# Designing a minibinder for a nucleoside diphosphate kinase regulator

The target is the nucleoside diphosphate kinase regulator from Burkholderiaceae.

Target sequence: MTATKTNTATLYLTELDVTRLERIASRADSAQLEDMLDSLLARATIVAPEEIPTDVVTMNTRLVCNLPGEQAPRNWTLVYPDAADFDAGRLSVLSPVGQALLGARAGQTVSYRLPDGREQQVSVAGIAFQPEASGQYTL

Starting binder sequence: PHYSDAELDQSIRDVFWANHNIRVEDPDDMRELVREVQAALDREPMGPRALEALIARKAEEYRREQNQ

Computed backbone of the complex, before any changes:
């Protein structure tokens, strides 16, 4: 890892999440997921699941989000594609919103692009359930 | 609330992409989606969050149809 000057907090990913995402990217032939993983891995510190900070959005984390112009928060769980169900609040990591949320910290605002180039923002208001914080390291 | 076809077209494209990473390439498919959403709104007016949920269900259906 060649150091570059940065002003941001360390990005953490769990070893298991990286392994699973790499497998899915390979099977799905998803250039979008591969590009996301390359970008994340270039700057990530990869840790064992039991070492991840409790304020990090990991796979299967349930989080509370705020969107601009909405008074009520959204409750989403960040999931692998096969478990996606938008009506149930299970948001696929392959979606642009999901990609923006992986590795985010509670209190951060992330952004994603719409097809016409507009950017939208999502604020991570909090984490309601992180599997690792509950001792569920292989969920 | 009343939505023009152009407004529904944009909403469908935005939701399909942002939440489902789907681009609708076939213009006939897009016209049918707009027609279906407009028909649902005619039967039961809904606010923006309910409309988003309807479009999200259409996105899941569309993905399944593309996979046969």
């Amino acid at each position: 890892m060649t150091a570059t000057k940065t002003n941001t907090a360390t990005l953490y990913l769990t070893e298991l999440d990286v392994t699973r995402l790499e497998r899915i990217a390979s099977r799905a032939d998803s250039a979008q997921l591969e590009d996301m993983l390359d970008s994340l891995l270039a700057r990530a510190t990869i840790v064992a699941p039991e070492e991840i900070p409790t304020d990090v959005v990991t796979m299967n984390t349930r989080l509370v989000c705020n969107l601009p112009g909405e008074q009520a928060p959204r409750n989403w769980t960040l999931v692998y594609p096969d478990a996606a169900d938008f009506d149930a609040g299970r948001l696929s990591v392959l979606s642009p919103v999901g990609q923006a949320l992986l590795g985010a910290r509670a209190g951060q605002t992330v952004s994603y692009r719409l097809p016409d180039g507009r950017e939208q923002q999502v604020s991570v208001a909090g984490i309601a359930f992180q599997p690792e914080a509950s001792g569920q390291y292989t969920l | 609330p009343h939505y023009s076809d152009a407004e529904l077209d944009q909403s469908i494209r935005d939701v399909f992409w942002a939440n489902h990473n789907i681009r609708v390439e076939d213009p006939d498919d897009m016209r049918e989606l707009v027609r279906e959403v407009q028909a649902a709104l005619d039967r039961e007016p809904m606010g923006p969050r309910a409309l988003e949920a309807l479009i999200a269900r259409k996105a899941e259906e569309y993905r399944r149809e593309q996979n046969q």

All structures and changes in binding described here are computed predictions, not laboratory measurements.

## 1. What does R23L do to the starting design?

R23L is predicted to destabilize the complex. The binder's R23 lies in a loop and only grazes target P115. With leucine there, the binder cannot be placed reliably on the target, so no new contacts are available to explain the result. The starting design remains the running best.

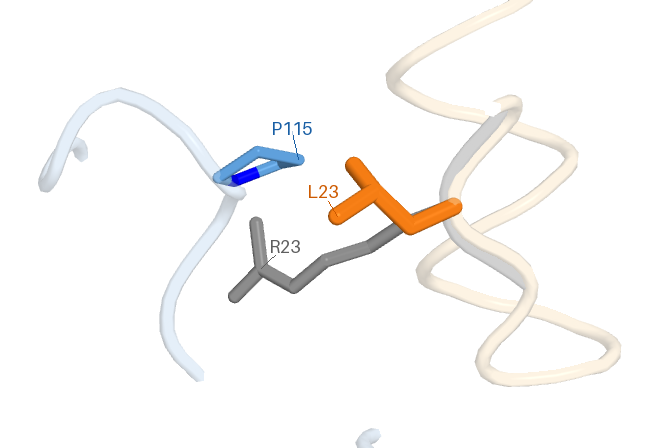
R23L laid onto the earlier design's pose near target P115, with the old side chain in gray, the new one in orange and the target in blue. Here and below, any dashes link polar atoms that lie close in one sampled model; the text counts only contacts that most of the models share.

## 2. How does N19L+G at 21, or N19L+N21G, change the complex?

Predicted affinity increases greatly with N19L+N21G. In the binder's first helix, N19 rests against target F86, whereas L19 reaches target W76, F86 and V97. In the adjoining loop, N21 contacts target L94 and S95, while G21 only brushes S95 and P96. Elsewhere, binder R49 gains a hydrogen bond to the backbone of target A72, and binder E52 comes near the similarly charged target E70.

Leucine plausibly suits this hydrophobic patch better than a polar amide does, although neither mutation is tested alone. Both are carried forward in the new running best.

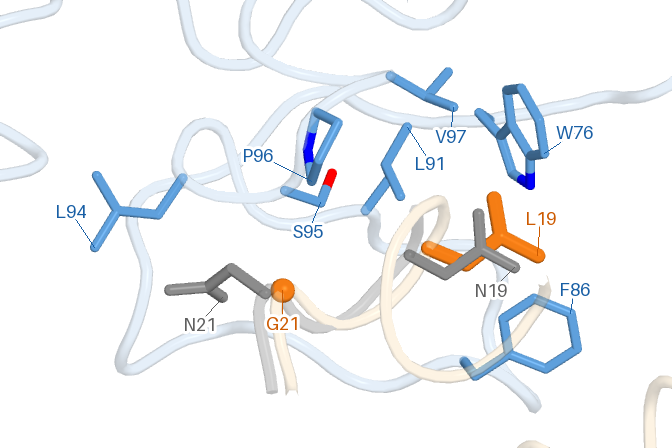
N19L+N21G with target W76, F86, L91, L94, S95, P96 and V97.

## 3. What follows when A18R lengthens a helix 1 side chain?

A18R is predicted to be strongly deleterious. The binder's A18 sits against target Y112 and forms a backbone-to-backbone hydrogen bond with target V97. The mutant has no dependable modelled position. A likely reason is that the backbones approach too closely here to leave room for a long, charged side chain. Alanine stays.

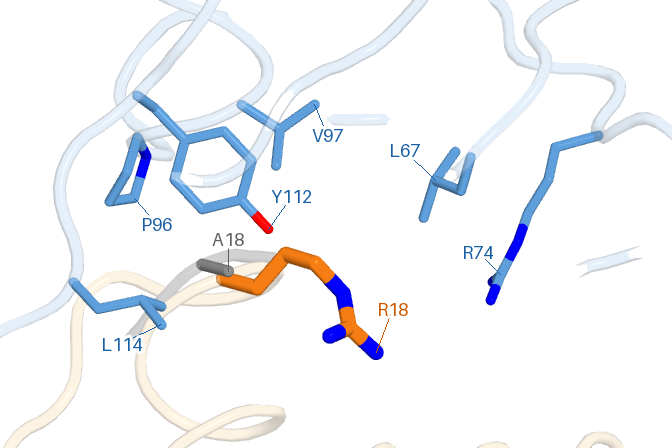
A18R among target residues including P96, V97, Y112 and L114.

## 4. How does S11R+R23L compare with the running best?

S11R+R23L ranks better and becomes the running best. In the binder's loop, L23 now settles against target P115, which R23 only skimmed, making a natural nonpolar pairing. In helix 1, S11 has no consistent partner, while R11 lies near the positive charge of target R74, which offers no obvious advantage.

R23L alone ranked worse in design 1, so its effect may depend on the surrounding mutations, or R11 may supply the gain. This pair cannot tell the two apart.

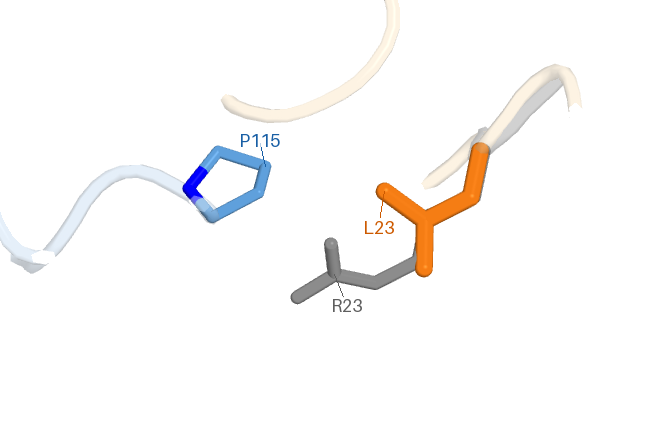
The R23L mutation beside target P115.

## 5. What is the effect of Q10R+L19G?

Q10R+L19G is predicted to destabilize the complex severely, and the pair is dropped. Both mutations are in binder helix 1. Glycine gives up the packing of L19 against target W76, F86 and V97, leaving faint contact with F86, L91 and S95. Binder Q10 lightly touches target D116 and R118, whereas R10 puts a like charge beside R118. Binder E52 also loses its packing with target F86, and binder R11 leaves the vicinity of target R74. Lost hydrophobic contact and new repulsion could both contribute.

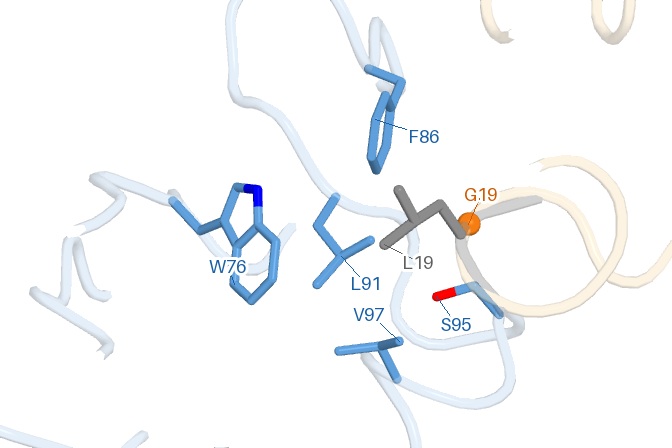
L19G with target W76, F86, L91, S95 and V97.

## 6. Where does L19H+A53D rank?

L19H+A53D ranks far worse than the running best. Of leucine's target partners, H19 keeps only W76. In binder helix 3, A53 makes glancing contact with target D87, while D53 lies against target F86. Binder E52 again loses F86, and binder R11 is no longer near target R74.

A polar ring may cover the hydrophobic patch poorly, which fits designs 2 and 5, but the added carboxylate could share the blame. Neither mutation is kept.

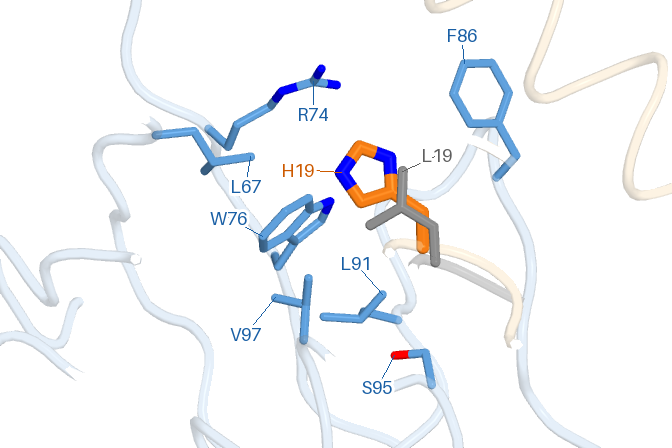
L19H among target residues including W76, F86 and V97.

## 7. What happens with Q10H+R49L?

Predicted affinity decreases with Q10H+R49L, so the running best stands. In binder helix 3, R49 forms a salt bridge with target E70, hydrogen bonds to the backbone of target A72 and P73, and lies along target R74 despite their shared charge. Leucine cannot make those polar bonds and scarcely reaches R74. In helix 1, H10 has no lasting target contact, and R11 is no longer close to target R74. Losing the R49 network is a plausible cause, though it is not isolated.

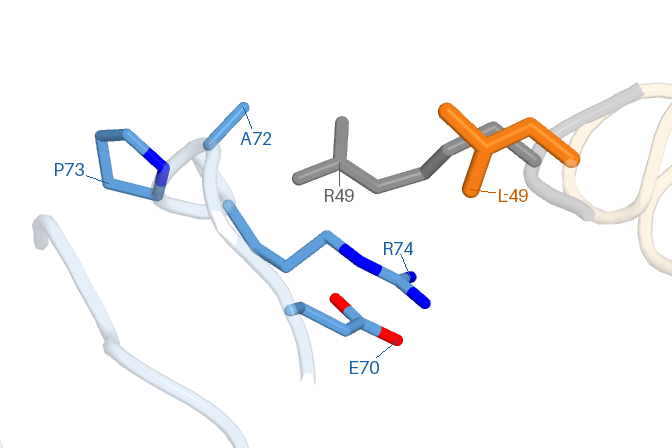
R49L with target E70, A72, P73 and R74.

## 8. How does the binder's loop respond to G21I+L23I?

G21I+L23I is predicted to be highly deleterious and is discarded. I21 presses against target L94 and S95, where glycine only brushed S95 and P96, while I23 loses leucine's contact with target P115. Isoleucine branches close to the backbone and may restrict a loop shape that glycine permits. Either mutation could be responsible, and added contact at one position evidently does not ensure a better design.

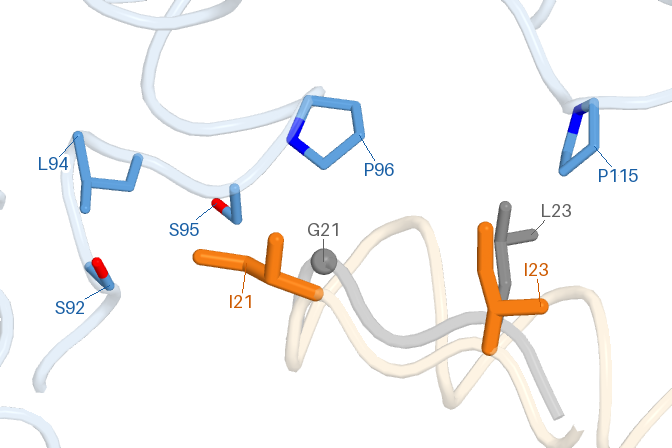
G21I+L23I with target S92, L94, S95, P96 and P115.

## 9. What does E36Q do in helix 2?

E36Q is predicted to be neutral. Neither glutamate nor glutamine makes persistent contact with the target from this binder position, which probably explains why removing the charge matters so little. The running best keeps E36.

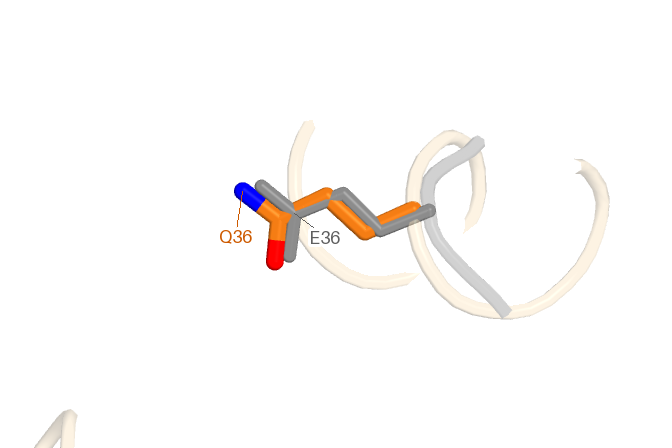
E36Q, with no target residue close enough to be drawn.

## 10. What comes of E52G in helix 3?

With E52G, predicted affinity decreases sharply. The binder's E52 forms a salt bridge with target R74 and leans against target F86. The glycine design yields no trustworthy binding arrangement. Removing the side chain presumably sacrifices these interactions, and glycine's flexibility may also weaken the helix. E52 is retained.

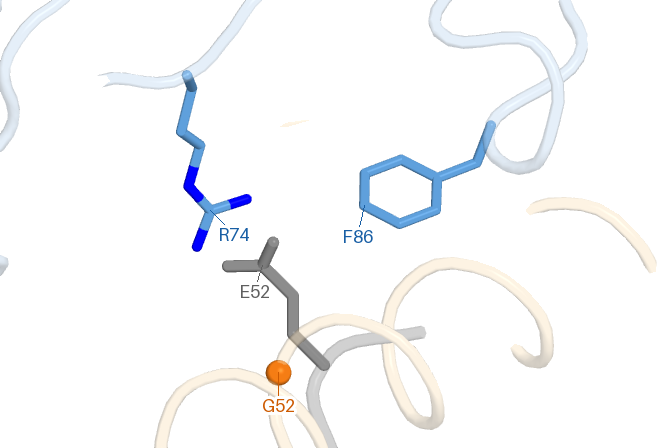
E52G with target R74 and F86.

## 11. How does the charge reversal E52K fare?

E52K ranks far worse, and its placement on the target is uncertain. Lysine has a long side chain that could in principle still meet target F86, but it would face target R74 with a positive charge where glutamate made a salt bridge. Together with E52G, this suggests that the negative charge matters here. The running best is unchanged.

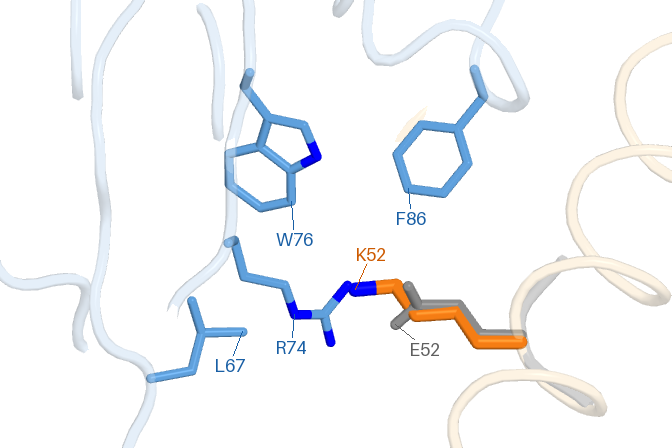
E52K laid onto the earlier design's pose, with target L67, R74, W76 and F86.

## 12. What does adding arginines through Q10R+Q38R do?

Q10R+Q38R is predicted to destabilize the complex and is not kept. Binder position 38, in helix 2, has no regular target partner before or after. At position 10, light contact with target D116 and R118 gives way to a positive charge near R118, as in design 5. Binder R11 also loses its proximity to target R74. Repulsion at R10 is the more apparent explanation, but an effect of Q38R cannot be excluded.

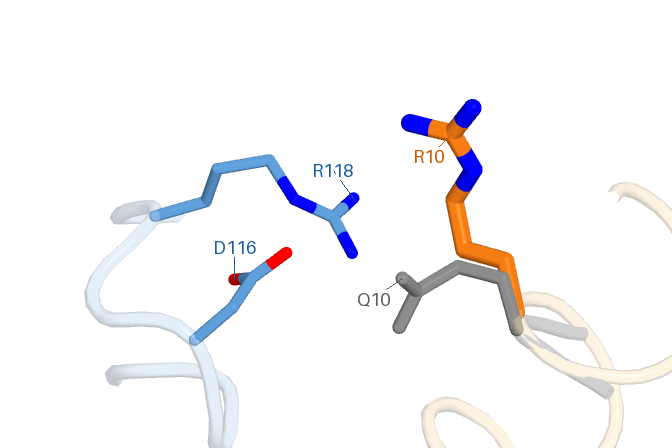
Q10R with target D116 and R118.

## 13. How does the shorter amide of Q10N compare?

Q10N ranks worse. Asparagine is one methylene shorter than glutamine and loses the binder's marginal contact with target D116 and R118. Such faint contacts hardly explain the result, and asparagine's lower tendency to form helices may play a part. Q10 stays in helix 1.

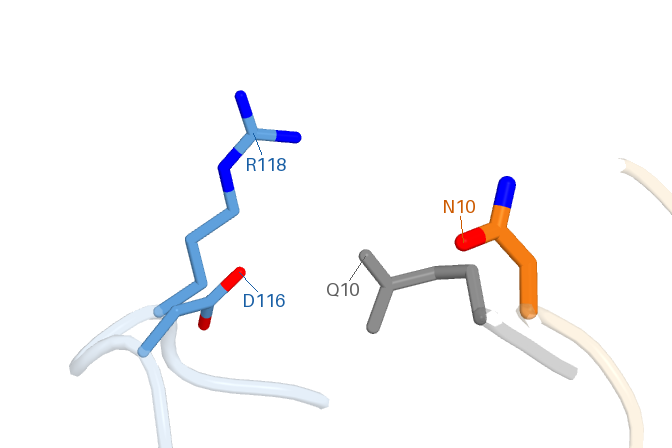
Q10N near target D116 and R118.

## 14. What results from D14E+A18S?

D14E+A18S is predicted to be deleterious, and both helix 1 mutations are set aside. E14 preserves the salt bridge that D14 makes with target R118 but loses the packing against target L114. S18 keeps alanine's backbone bond to target V97 and its contact with target Y112, and adds a hydrogen bond to Y112. Meanwhile, binder H20 loses contact with target F86. The new hydrogen bond may be too little to offset the lost packing.

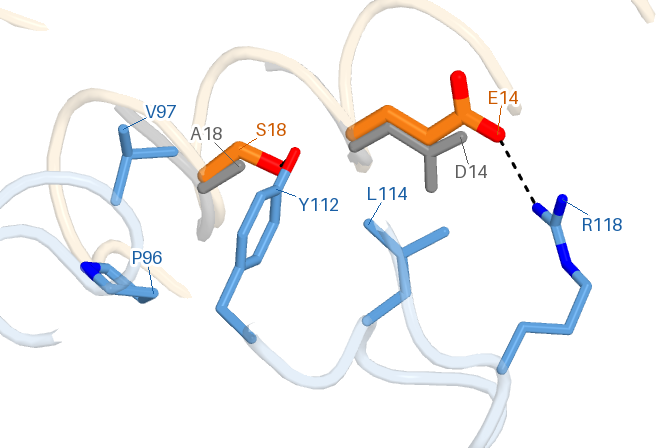
D14E+A18S with target P96, V97, Y112, L114 and R118.

## 15. What happens when H20F exchanges one ring for another?

H20F is predicted to stabilize the complex and joins the running best. Both histidine and phenylalanine lie against target F86 from this position in binder helix 1. Since the partner is the same, the gain probably reflects the quality of the contact: a nonpolar ring can meet F86 without drawing polar nitrogens away from water.

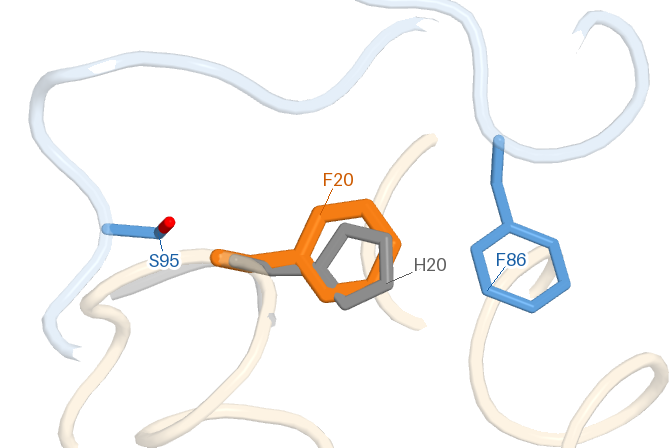
H20F with target F86 and S95.

## 16. How does the larger side chain of A56L fare?

Predicted affinity decreases markedly with A56L. In binder helix 3, alanine and leucine both contact target F86. With leucine, however, binder E60 loses its hydrogen bond to the F86 backbone, along with its proximity to the like-charged target D85. The extra bulk may push the helix away from this surface. A56 is kept.

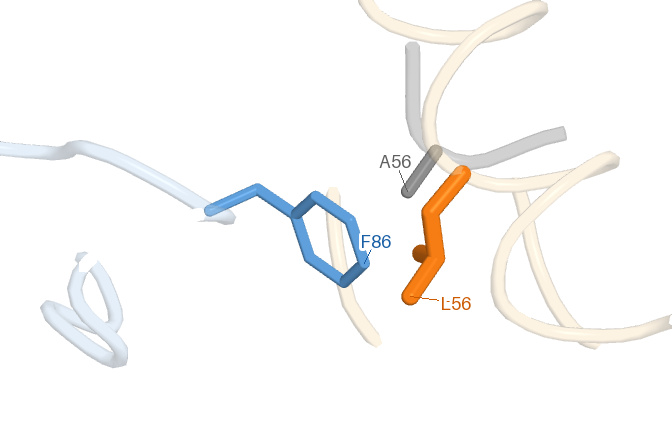
A56L beside target F86.

## 17. What is the outcome of W17I+R49Q?

W17I+R49Q ranks far worse. In binder helix 1, W17 spreads across target T2, P96, L114 and P115 and hydrogen bonds to the backbone of target R113. In helix 3, R49 forms a salt bridge with target E70 and lies along target R74. The mutant cannot be positioned with confidence. Isoleucine lacks tryptophan's broad ring and side-chain hydrogen bond donor, and glutamine lacks arginine's charge, so either loss could account for the result. Neither mutation is adopted.

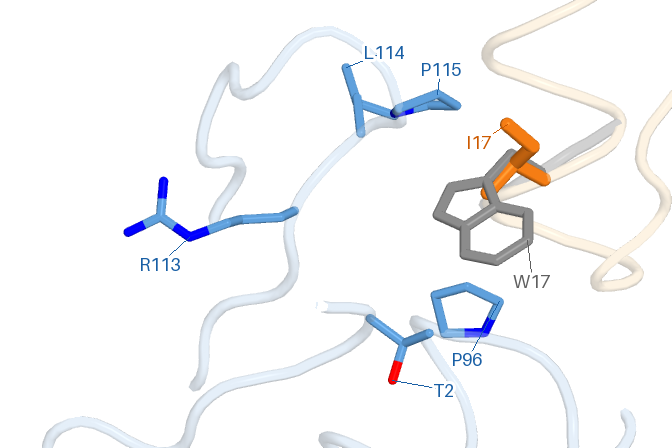
W17I laid onto the earlier design's pose, with target T2, P96, R113, L114 and P115.

## What the predictions favor

The best design overall is design 15, which carries S11R+N19L+H20F+N21G+R23L and ranks far better than the start, with a confidently predicted interface.

Final binder sequence: PHYSDAELDQRIRDVFWALFGILVEDPDDMRELVREVQAALDREPMGPRALEALIARKAEEYRREQNQ

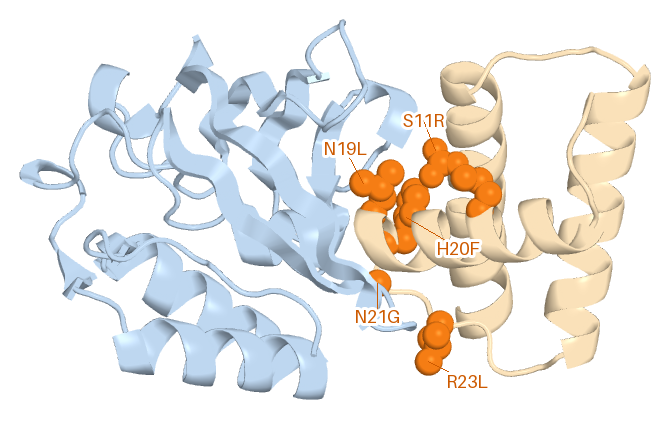
The final complex, with the target in pale blue, the binder in pale orange and the side chains that differ from the start as orange spheres.

The predictions favor a hydrophobic center on the binder: leucine at 19 against target W76, F86 and V97, a nonpolar aromatic ring at 20 against F86, and tryptophan at 17 across target P96, L114 and P115. The preferred binder loop has G21 and L23, the latter meeting target P115. Among these choices, only F20 has its benefit isolated by a single mutation.

Where the binder's helices approach the target closely, at 18 and 56, small alanines are favored. Around them, the modelled interface pairs opposite charges: binder D14 with target R118, binder R49 with target E70, and binder E52 with target R74.

The predictions argue against bulk at binder positions 18 and 56, removing or reversing the charge at 52, and shortening Q10. Less directly, paired mutations caution against glycine or polar residues at 19, arginine at 10, isoleucines at 21 and 23, and replacing W17 or R49.